# Substitutions in a minibinder against CoxG

The target is the carbon monoxide oxidation accessory protein CoxG from Bacillales.

Target sequence: MPSGTHRSEVKASLEQVQAFIRDPDRWEPLMPGYIKHEIVSARESVWTFKADLGFTKKAVELKLELEEEADPSRVAFRLTGLSDPVEGSGSFEAAAAGAAASLVGSLDISGKGLMAMMMNSVMKEFVPRAVEQLTAATAAAIEERAAS

Starting binder sequence: PPLTAKDKLEMALDWFAGGPPEYQDEEERNMTPEQREERRRRVAREVIKLVAPKYTEAELAEMRQLA

The predicted pose of the binder on its target:
């Protein structure tokens, strides 16, 4: 299953990290290849970006649904392909690191149906790279906001 | 009849090339039919390399017809 996780140190308070990740409006634009997003409801958005598969780039359109989460340090979501037969999930998790914080991003995306094997083979390296880049960009954006 | 490995690759290539025109960049919008076919064949070759361990030699030979 194409999946990845990445930890970034964040030179900001735990509360600043938590507040940022809770709002997908703030981090959806930070996906590499970002095209647009549309907030549909309190827990649903449509996320469009051009995925860099290495040998080609492919625009994808995903429905993102926030999951209910009692832990303020964690944001979890489900992903459903609108333009493609894919499904997945992801999360951000914040933790204290002394006076600073850490951010762990996770992403799972896999193909569905008859082409699942080919799609998963192609996405195997994309998903870890995407989560690394998204998590790092999110950490940087949080730090920039904290320094303002 | 059941879908062949070549049929499945063709469906995957359609997926990689597909998408609404509004998400195409200027380079993509300006491609000729010949350039699009060359890209499709190049993508097929790359996909075959990635999936090769999961298919038989007979299936790979079928898929190479698209490359």
């Amino acid at each position: 299953m194409p999946s990845g996780t990445h930890r970034s140190e964040v030179k900001a308070s735990l509360e600043q990290v938590q507040a940022f990740i809770r709002d997908p409006d703030r981090w959806e634009p930070l996906m590499p290849g970002y095209i647009k997003h549309e907030i549909v409801s309190a827990r649903e958005s449509v996320w469009t970006f051009k995925a860099d598969l290495g040998f080609t780039k492919k625009a994808v359109e995903l429905k993102l649904e926030l999951e209910e989460e009692a832990d303020p340090s964690r944001v979890a979501f489900r992903l459903t392909g609108l333009s493609d037969p894919v499904e997945g999930s992801g999360s951000f998790e914040a933790a204290a690191a002394g006076a600073a914080a850490s951010l762990v991003g996770s992403l799972d995306i896999s193909g569905k149906g008859l082409m699942a094997m080919m799609m998963n083979s192609v996405m195997k390296e994309f998903v870890p790279r995407a989560v690394e880049q998204l998590t790092a960009a999110t950490a940087a954006a949080i730090e920039e906001r904290a320094a303002s | 009849p059941p879908l062949t490995a070549k049929d499945k690759l063709e469906m995957a290539l359609d997926w990689f090339a597909g998408g609404p025109p509004e998400y195409q960049d200027e380079e993509e919008r300006n491609m000729t039919p010949e350039q699009r076919e060359e890209r499709r064949r190049r993508v097929a070759r790359e996909v075959i390399k990635l999936v090769a361990p999961k298919y038989t030699e007979a299936e790979l030979a079928e898929m190479r017809q698209l490359a």

Every structure and effect here is computed, reflecting how a predicted interface is rated rather than any measurement.

## Round 1: Leu9→Trp and Trp15→Glu

Together, these substitutions in the binder's first helix are predicted to weaken binding, so the starting design remains the incumbent. Position 9 touches target Met118 either way. Glu15 forms a salt bridge with target Lys58, but gives up the tryptophan's contact with Met119 and its hydrogen bond to Asp84. It also puts a negative charge beside that aspartate, a plausible cost, though the pairing prevents assigning blame.

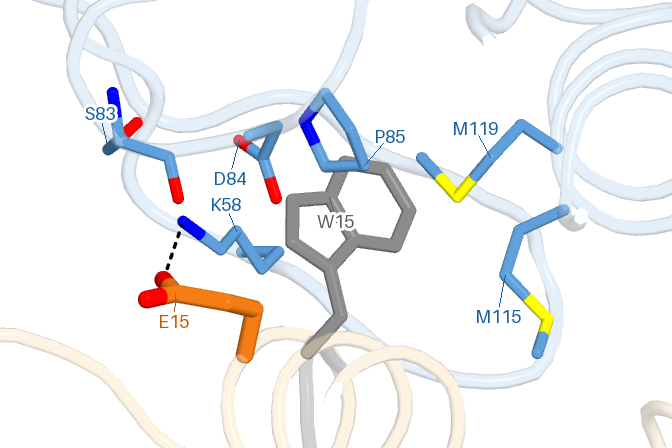
Trp15→Glu, with the old side chain in gray, the new one in orange, and target residues including Lys58, Asp84 and Met119 in blue. These views use one predicted model apiece and draw its polar contacts as dashes; the description keeps to bonds found in a majority of the models.

## Round 2: Leu9→His

With Leu9→His alone, predicted affinity falls, and leucine stays. Leucine rests against Met118 on a target helix, whereas histidine hardly reaches it. The likely explanation is that a polar ring is a poor substitute for an aliphatic side chain next to methionine.

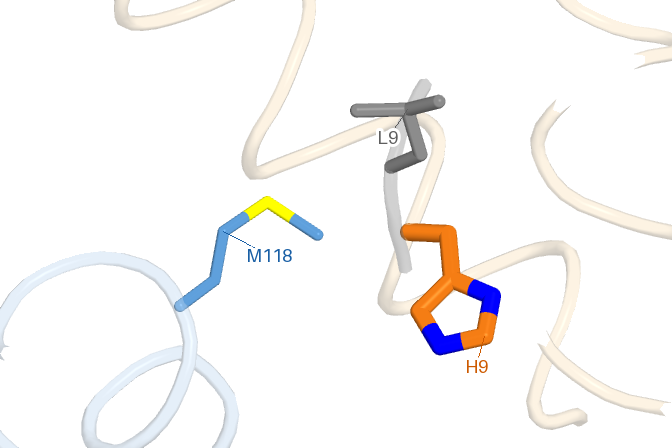
Leu9→His beside target Met118.

## Round 3: Leu9→Phe and Gly19→Trp

This pair ranks about level with the incumbent and is not kept. Phe9 preserves the contact with target Met118, consistent with a need for nonpolar surface there. In the loop after the binder's first helix, Trp19 only grazes target Lys58, as glycine does, so its bulk finds little use.

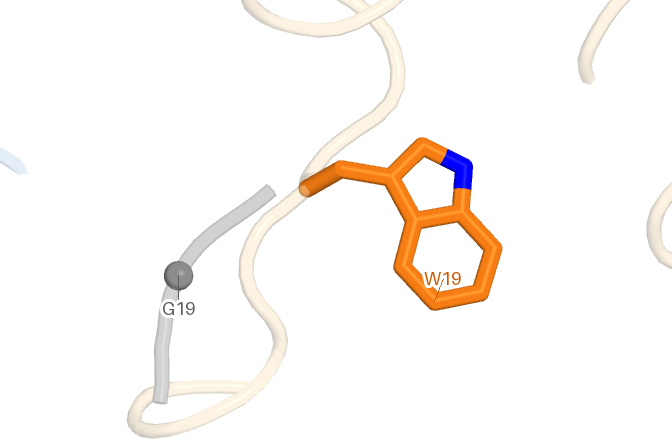
Gly19→Trp, with the old binder laid onto the new pose and no target residue near enough to draw.

## Round 4: Leu3→Pro and Gly19→Asp

These loop substitutions are predicted to strengthen binding, and both enter the incumbent. Pro3 touches target Leu114 just as leucine does. Asp19 turns a marginal position into a well-connected one, forming salt bridges with target Lys50 and Lys58 and a hydrogen bond to the backbone of target Ala59. A carboxylate suits these lysine-bearing strands and is the likelier contributor, although it is not tested alone.

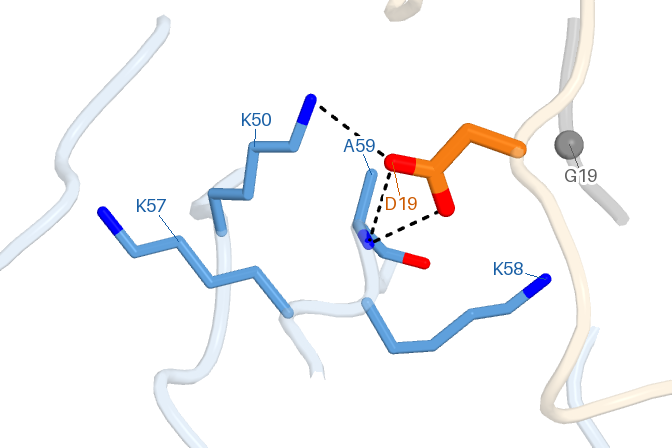
Gly19→Asp among target Lys50, Lys57, Lys58 and Ala59.

## Round 5: Ala12→Glu and Gln24→Phe

The variant is expected to be a weaker binder and is dropped. Ala12, in the binder's first helix, sits against target Met115 and Met118, which glutamate scarcely engages. Binder Pro3, Leu9 and Met11 also lose contacts nearby, suggesting that a charge unsettles this hydrophobic patch. Binder Phe24 finds no lasting partner, where glutamine brushes target Lys50.

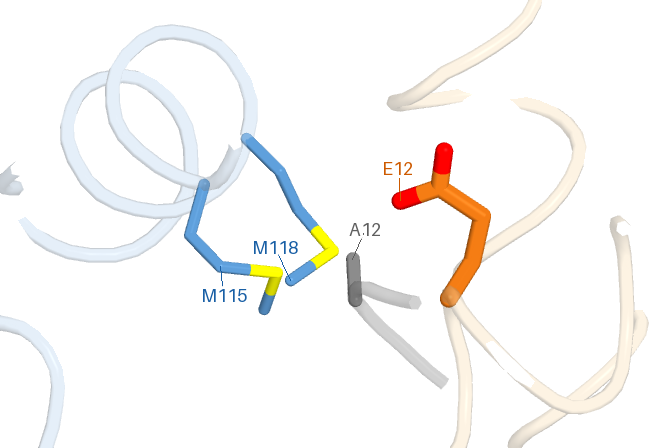
Ala12→Glu next to target Met115 and Met118.

## Round 6: Tyr23→Lys and Glu46→Leu

Predicted affinity falls sharply, and the incumbent stands. From a binder loop, Tyr23 lies across target Ile35, Lys36, Thr48, Ala59 and Glu61, hydrogen bonding to Glu61 and, through the backbone, to Lys50. Lysine makes a salt bridge with target Glu61 and a hydrogen bond to Ser83, but abandons most of that surface. Binder position 46 meets target Phe55 either way, so the missing ring is the more obvious suspect.

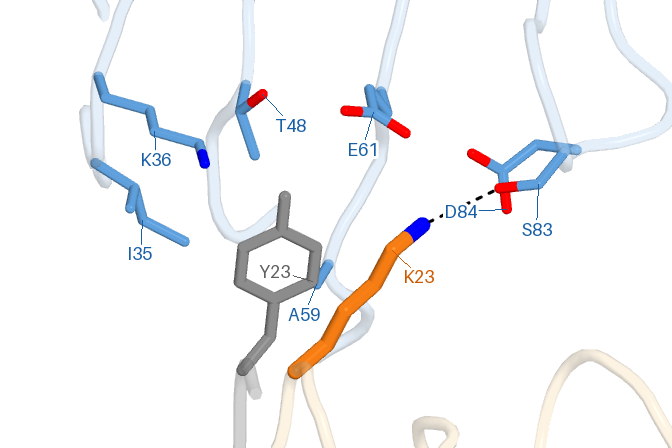
Tyr23→Lys with target residues including Ile35, Lys36, Thr48, Ala59, Glu61 and Ser83.

## Round 7: Met11→Glu and Tyr23→Glu

Introducing these glutamates is expected to reduce affinity, so neither is retained. Binder Glu11 still reaches target Leu114 and Met115. Binder Glu23 keeps the backbone hydrogen bond to target Lys50 and the contact with Ala59, but loses Ile35, Lys36, Thr48 and Glu61. A flexible acid apparently cannot cover the strands as an aromatic ring does.

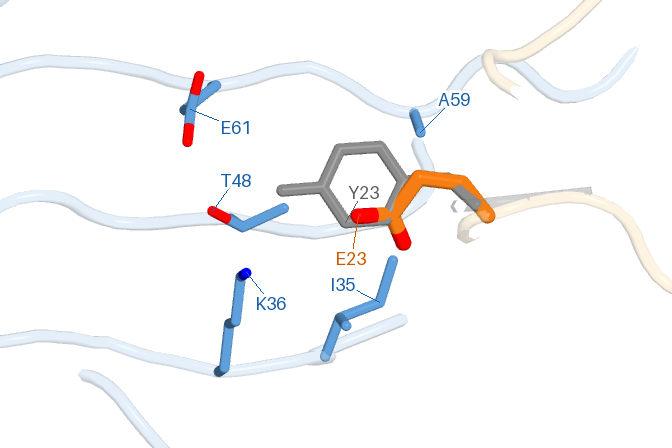
Tyr23→Glu with target Ile35, Lys36, Thr48, Ala59 and Glu61.

## Round 8: Lys8→Val and Asp19→Tyr

Predicted binding is essentially unchanged, as is the incumbent. Tyr19 stays against target Lys58 and Ala59 without the aspartate's salt bridges or hydrogen bond. Meanwhile, Val8 in the binder's first helix settles onto target Met115 and Met118, which lysine only skims. The nonpolar gain may offset the polar loss, or the salt bridges may matter less than they appear to.

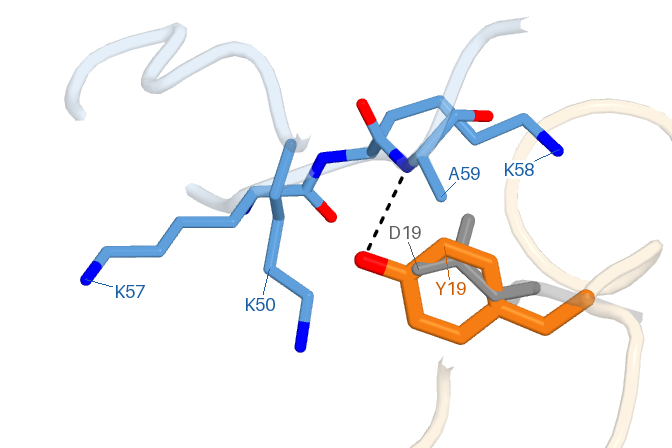
Asp19→Tyr near target Lys50, Lys57, Lys58 and Ala59.

## Round 9: Tyr23→Asp and Tyr55→Phe

This combination ranks lower and is set aside. Binder Phe55 maintains the contacts with target Met117 and Met118, so removing that hydroxyl changes little that is visible. Binder Asp23 behaves like glutamate, holding only target Ala59 and the backbone bond to Lys50. Lost coverage of the strands is again the probable cause.

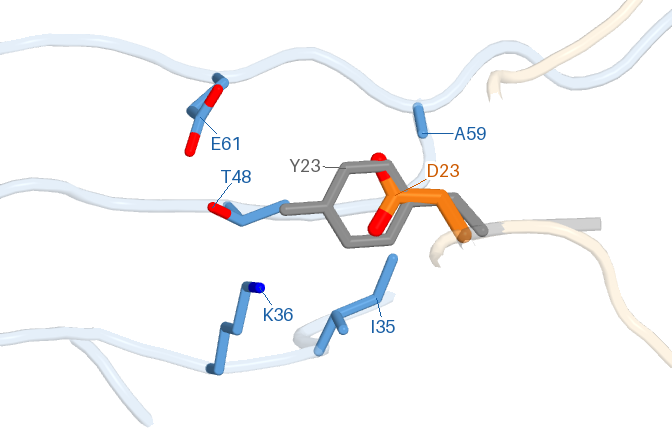
Tyr23→Asp with target Ile35, Lys36, Thr48, Ala59 and Glu61.

## Round 10: Arg39→His

Arg39→His, in the binder's third helix, leaves predicted affinity about the same and is not adopted. Arginine has no persistent contact with the target, while histidine hydrogen bonds to target Thr56. A new hydrogen bond need not pay off, perhaps because its partners would otherwise bond to water.

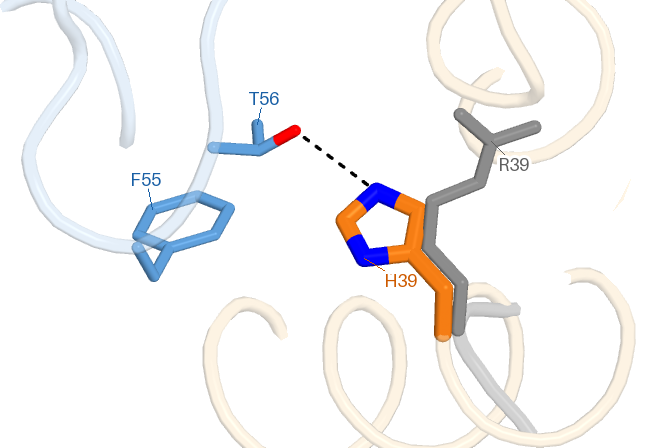
Arg39→His beside target Phe55 and Thr56.

## Round 11: Met11→Tyr and Lys54→Ile

The result ranks alongside the incumbent, which stays. Tyr11 takes over the methionine's contacts with target Leu114 and Met115. In the binder's third helix, Ile54 leans on target Met117 as lysine does. Both positions seem able to offer similar contact through quite different side chains.

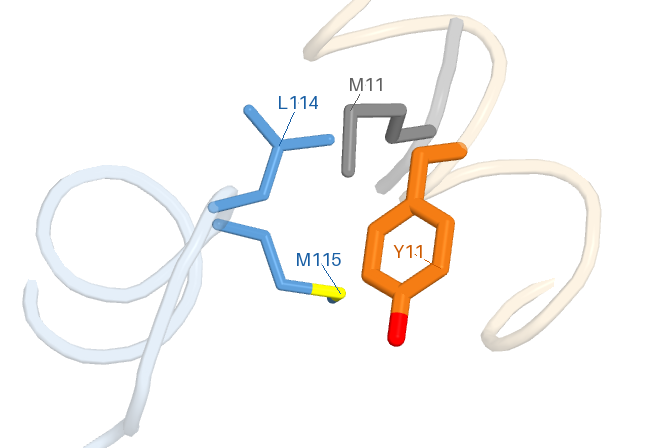
Met11→Tyr beside target Leu114 and Met115.

## Round 12: Pro3→Val and Gln24→Arg

No real change in affinity is predicted, and neither substitution carries forward. Binder Val3 supplies the same contact with target Leu114 as proline or leucine. Binder Arg24, like glutamine, lies at the fringe of target Lys50, probably too loosely for its positive charge to matter much.

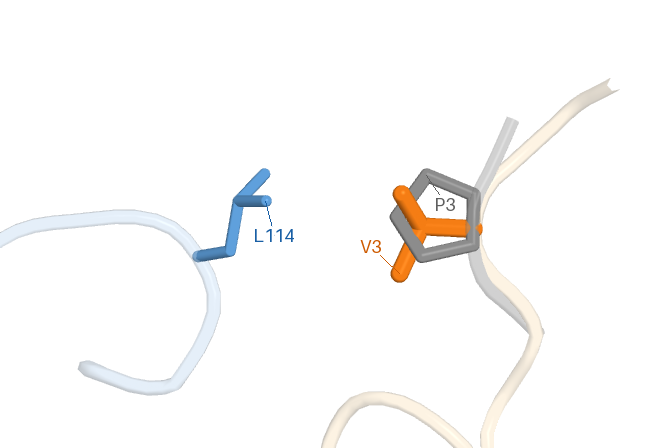
Pro3→Val next to target Leu114.

## Round 13: Trp15→Phe and Tyr23→Glu

These substitutions are predicted to weaken binding and are discarded. Binder Phe15 retains much of the tryptophan's footprint, but loses target Val60 and has no ring NH to donate to target Asp84. Binder Glu23 again sheds most of the tyrosine's contacts, and here sits close to the like charge of target Glu61. Either change could contribute.

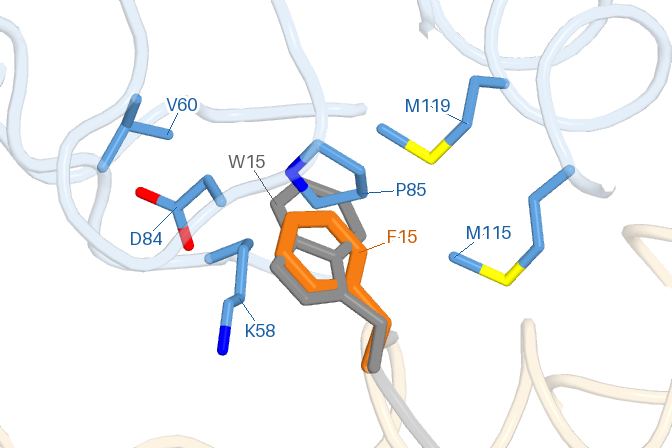
Trp15→Phe with target Lys58, Val60, Asp84, Pro85, Met115 and Met119.

## Round 14: Lys54→Tyr

On its own, Lys54→Tyr is expected to bind about as well as the incumbent, so lysine remains. Both side chains lie against target Met117. The hydrocarbon stretch of lysine seems sufficient for this contact, leaving a ring little to add.

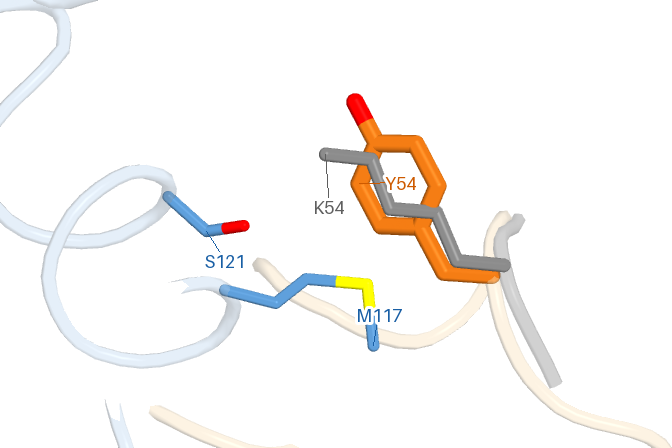
Lys54→Tyr near target Met117 and Ser121.

## Round 15: Leu9→Tyr and Asp19→Leu

This variant is expected to be a much weaker binder and is rejected. Binder Tyr9 fails to hold target Met118. Binder Leu19 lies among target Lys50, Lys57, Lys58 and Ala59, but cannot make the aspartate's salt bridges or hydrogen bond. Since those bonds disappear without a net penalty in round 8, the large drop may reflect disturbing both patches at once.

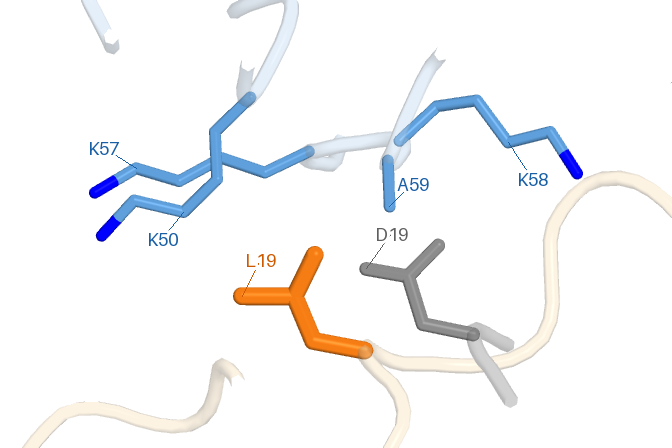
Asp19→Leu among target Lys50, Lys57, Lys58 and Ala59.

## Round 16: Tyr23→Ile and Leu50→Phe

Predicted affinity falls with this pair, leaving the incumbent in place. Binder Phe50 keeps target Phe55 and Val122 and adds Ser121. Binder Ile23 touches only target Ala59, without the tyrosine's hydrogen bonds, which suggests that hydrophobicity alone is not enough at this position.

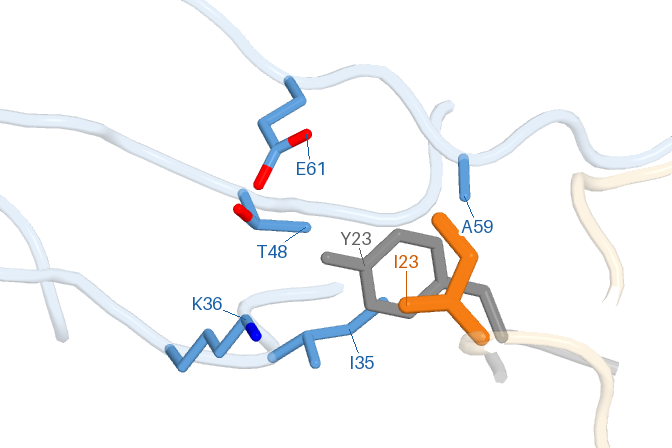
Tyr23→Ile with target Ile35, Lys36, Thr48, Ala59 and Glu61.

## Round 17: Tyr23→Arg and Lys54→Val

The design ranks lower and is not taken forward. Binder Val54 preserves the contact with target Met117. Arg23 finds a salt bridge to target Asp84 and hydrogen bonds to Ser83 and the Ala59 backbone, but leaves Ile35, Lys36, Thr48 and Glu61. As with lysine, new polar bonds do not appear to repay the loss of the ring.

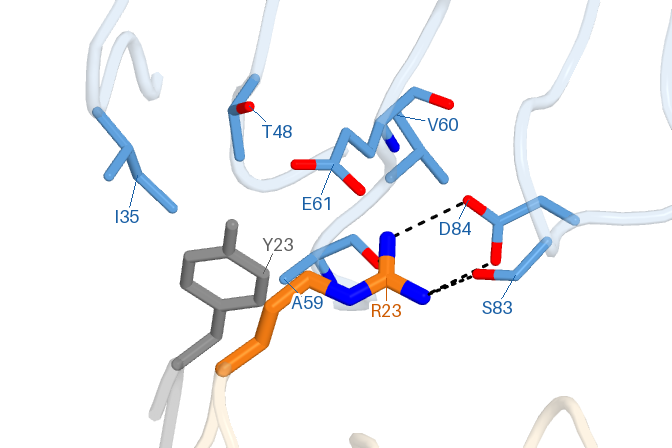
Tyr23→Arg with target residues including Ala59, Glu61, Ser83 and Asp84.

## Round 18: Phe16→Leu and Gln24→Glu

Together these are expected to enhance affinity, and the variant becomes the incumbent. The contacts do not readily explain why. Leu16, in the binder's first helix, keeps target Val122 but loses Leu53 and Met119, and binder Glu24 only brushes target Lys50. Binder Glu28 does gain a salt bridge with that lysine, but neither substitution can be credited individually.

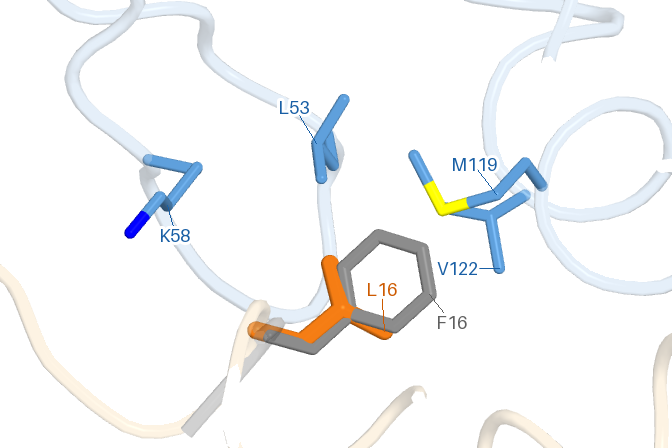
Phe16→Leu with target Leu53, Lys58, Met119 and Val122.

## Round 19: Ala12→Leu

Predicted affinity rises with Ala12→Leu, and it is kept. In the incumbent, alanine makes only glancing contact with target Met115 and Met118, while leucine nestles against both. Elsewhere, binder Leu16 trades target Val122 for Lys58, and binder Gly18 loses its backbone hydrogen bond to that lysine. Better filling of the methionine patch probably outweighs such shifts, and fits the lower rank of the Glu12 variant.

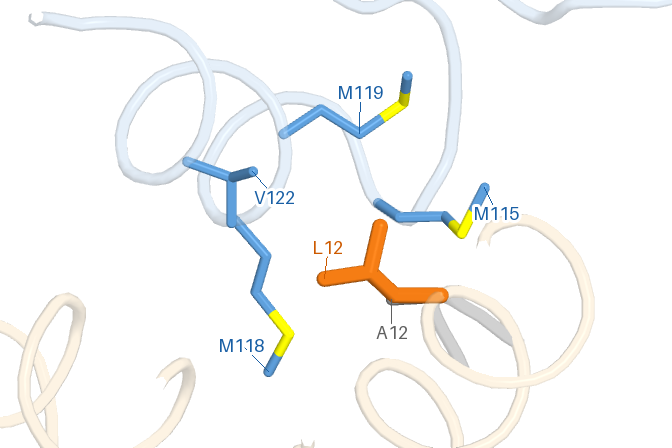
Ala12→Leu with target Met115, Met118, Met119 and Val122.

## The resulting design

The best design carries Leu3→Pro, Ala12→Leu, Phe16→Leu, Gly19→Asp and Gln24→Glu. It ranks far higher than the start, and its interface is predicted with confidence.

Final sequence: PPPTAKDKLEMLLDWLAGDPPEYEDEEERNMTPEQREERRRRVAREVIKLVAPKYTEAELAEMRQLA

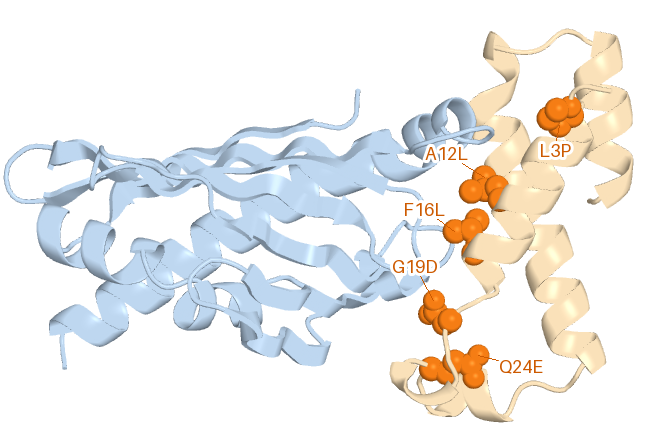
The whole final complex, with the target in pale blue, the binder in pale orange, and side chains that differ from the start as orange spheres.

## What CoxG wants from a binder

Against target Leu114, Met115 and Met118, the predictions favor nonpolar side chains, especially leucine at binder positions 9 and 12. Both choices are supported by single substitutions. Phenylalanine appears tolerable at 9, whereas variants with histidine, tyrosine or tryptophan there, or glutamate at 12, rank lower.

Along the target's strands, they favor binder Tyr23, whose ring covers a broad surface while it hydrogen bonds to target Glu61. Every acidic, basic or aliphatic replacement tried ranks lower, though always alongside another substitution. Binder Trp15 similarly combines nonpolar contact with a hydrogen bond to target Asp84, beside which an acid is best avoided. Acids fit better at binder positions 19 and 28, near target Lys50 and, for Asp19, Lys58, although tyrosine at 19 holds level when paired with Val8.

The binder's third helix covers target Phe55 and Val122 with Val43, Val47 and Leu50, a nonpolar face that these rounds probe little. Leu16 and Glu24 are favored as a pair, for unclear reasons, and binder positions 3, 11, 39 and 54 accept some variety. Overall, the predictions favor preserving the broad aromatic contacts and filling the methionine patch over trading either for extra polar bonds.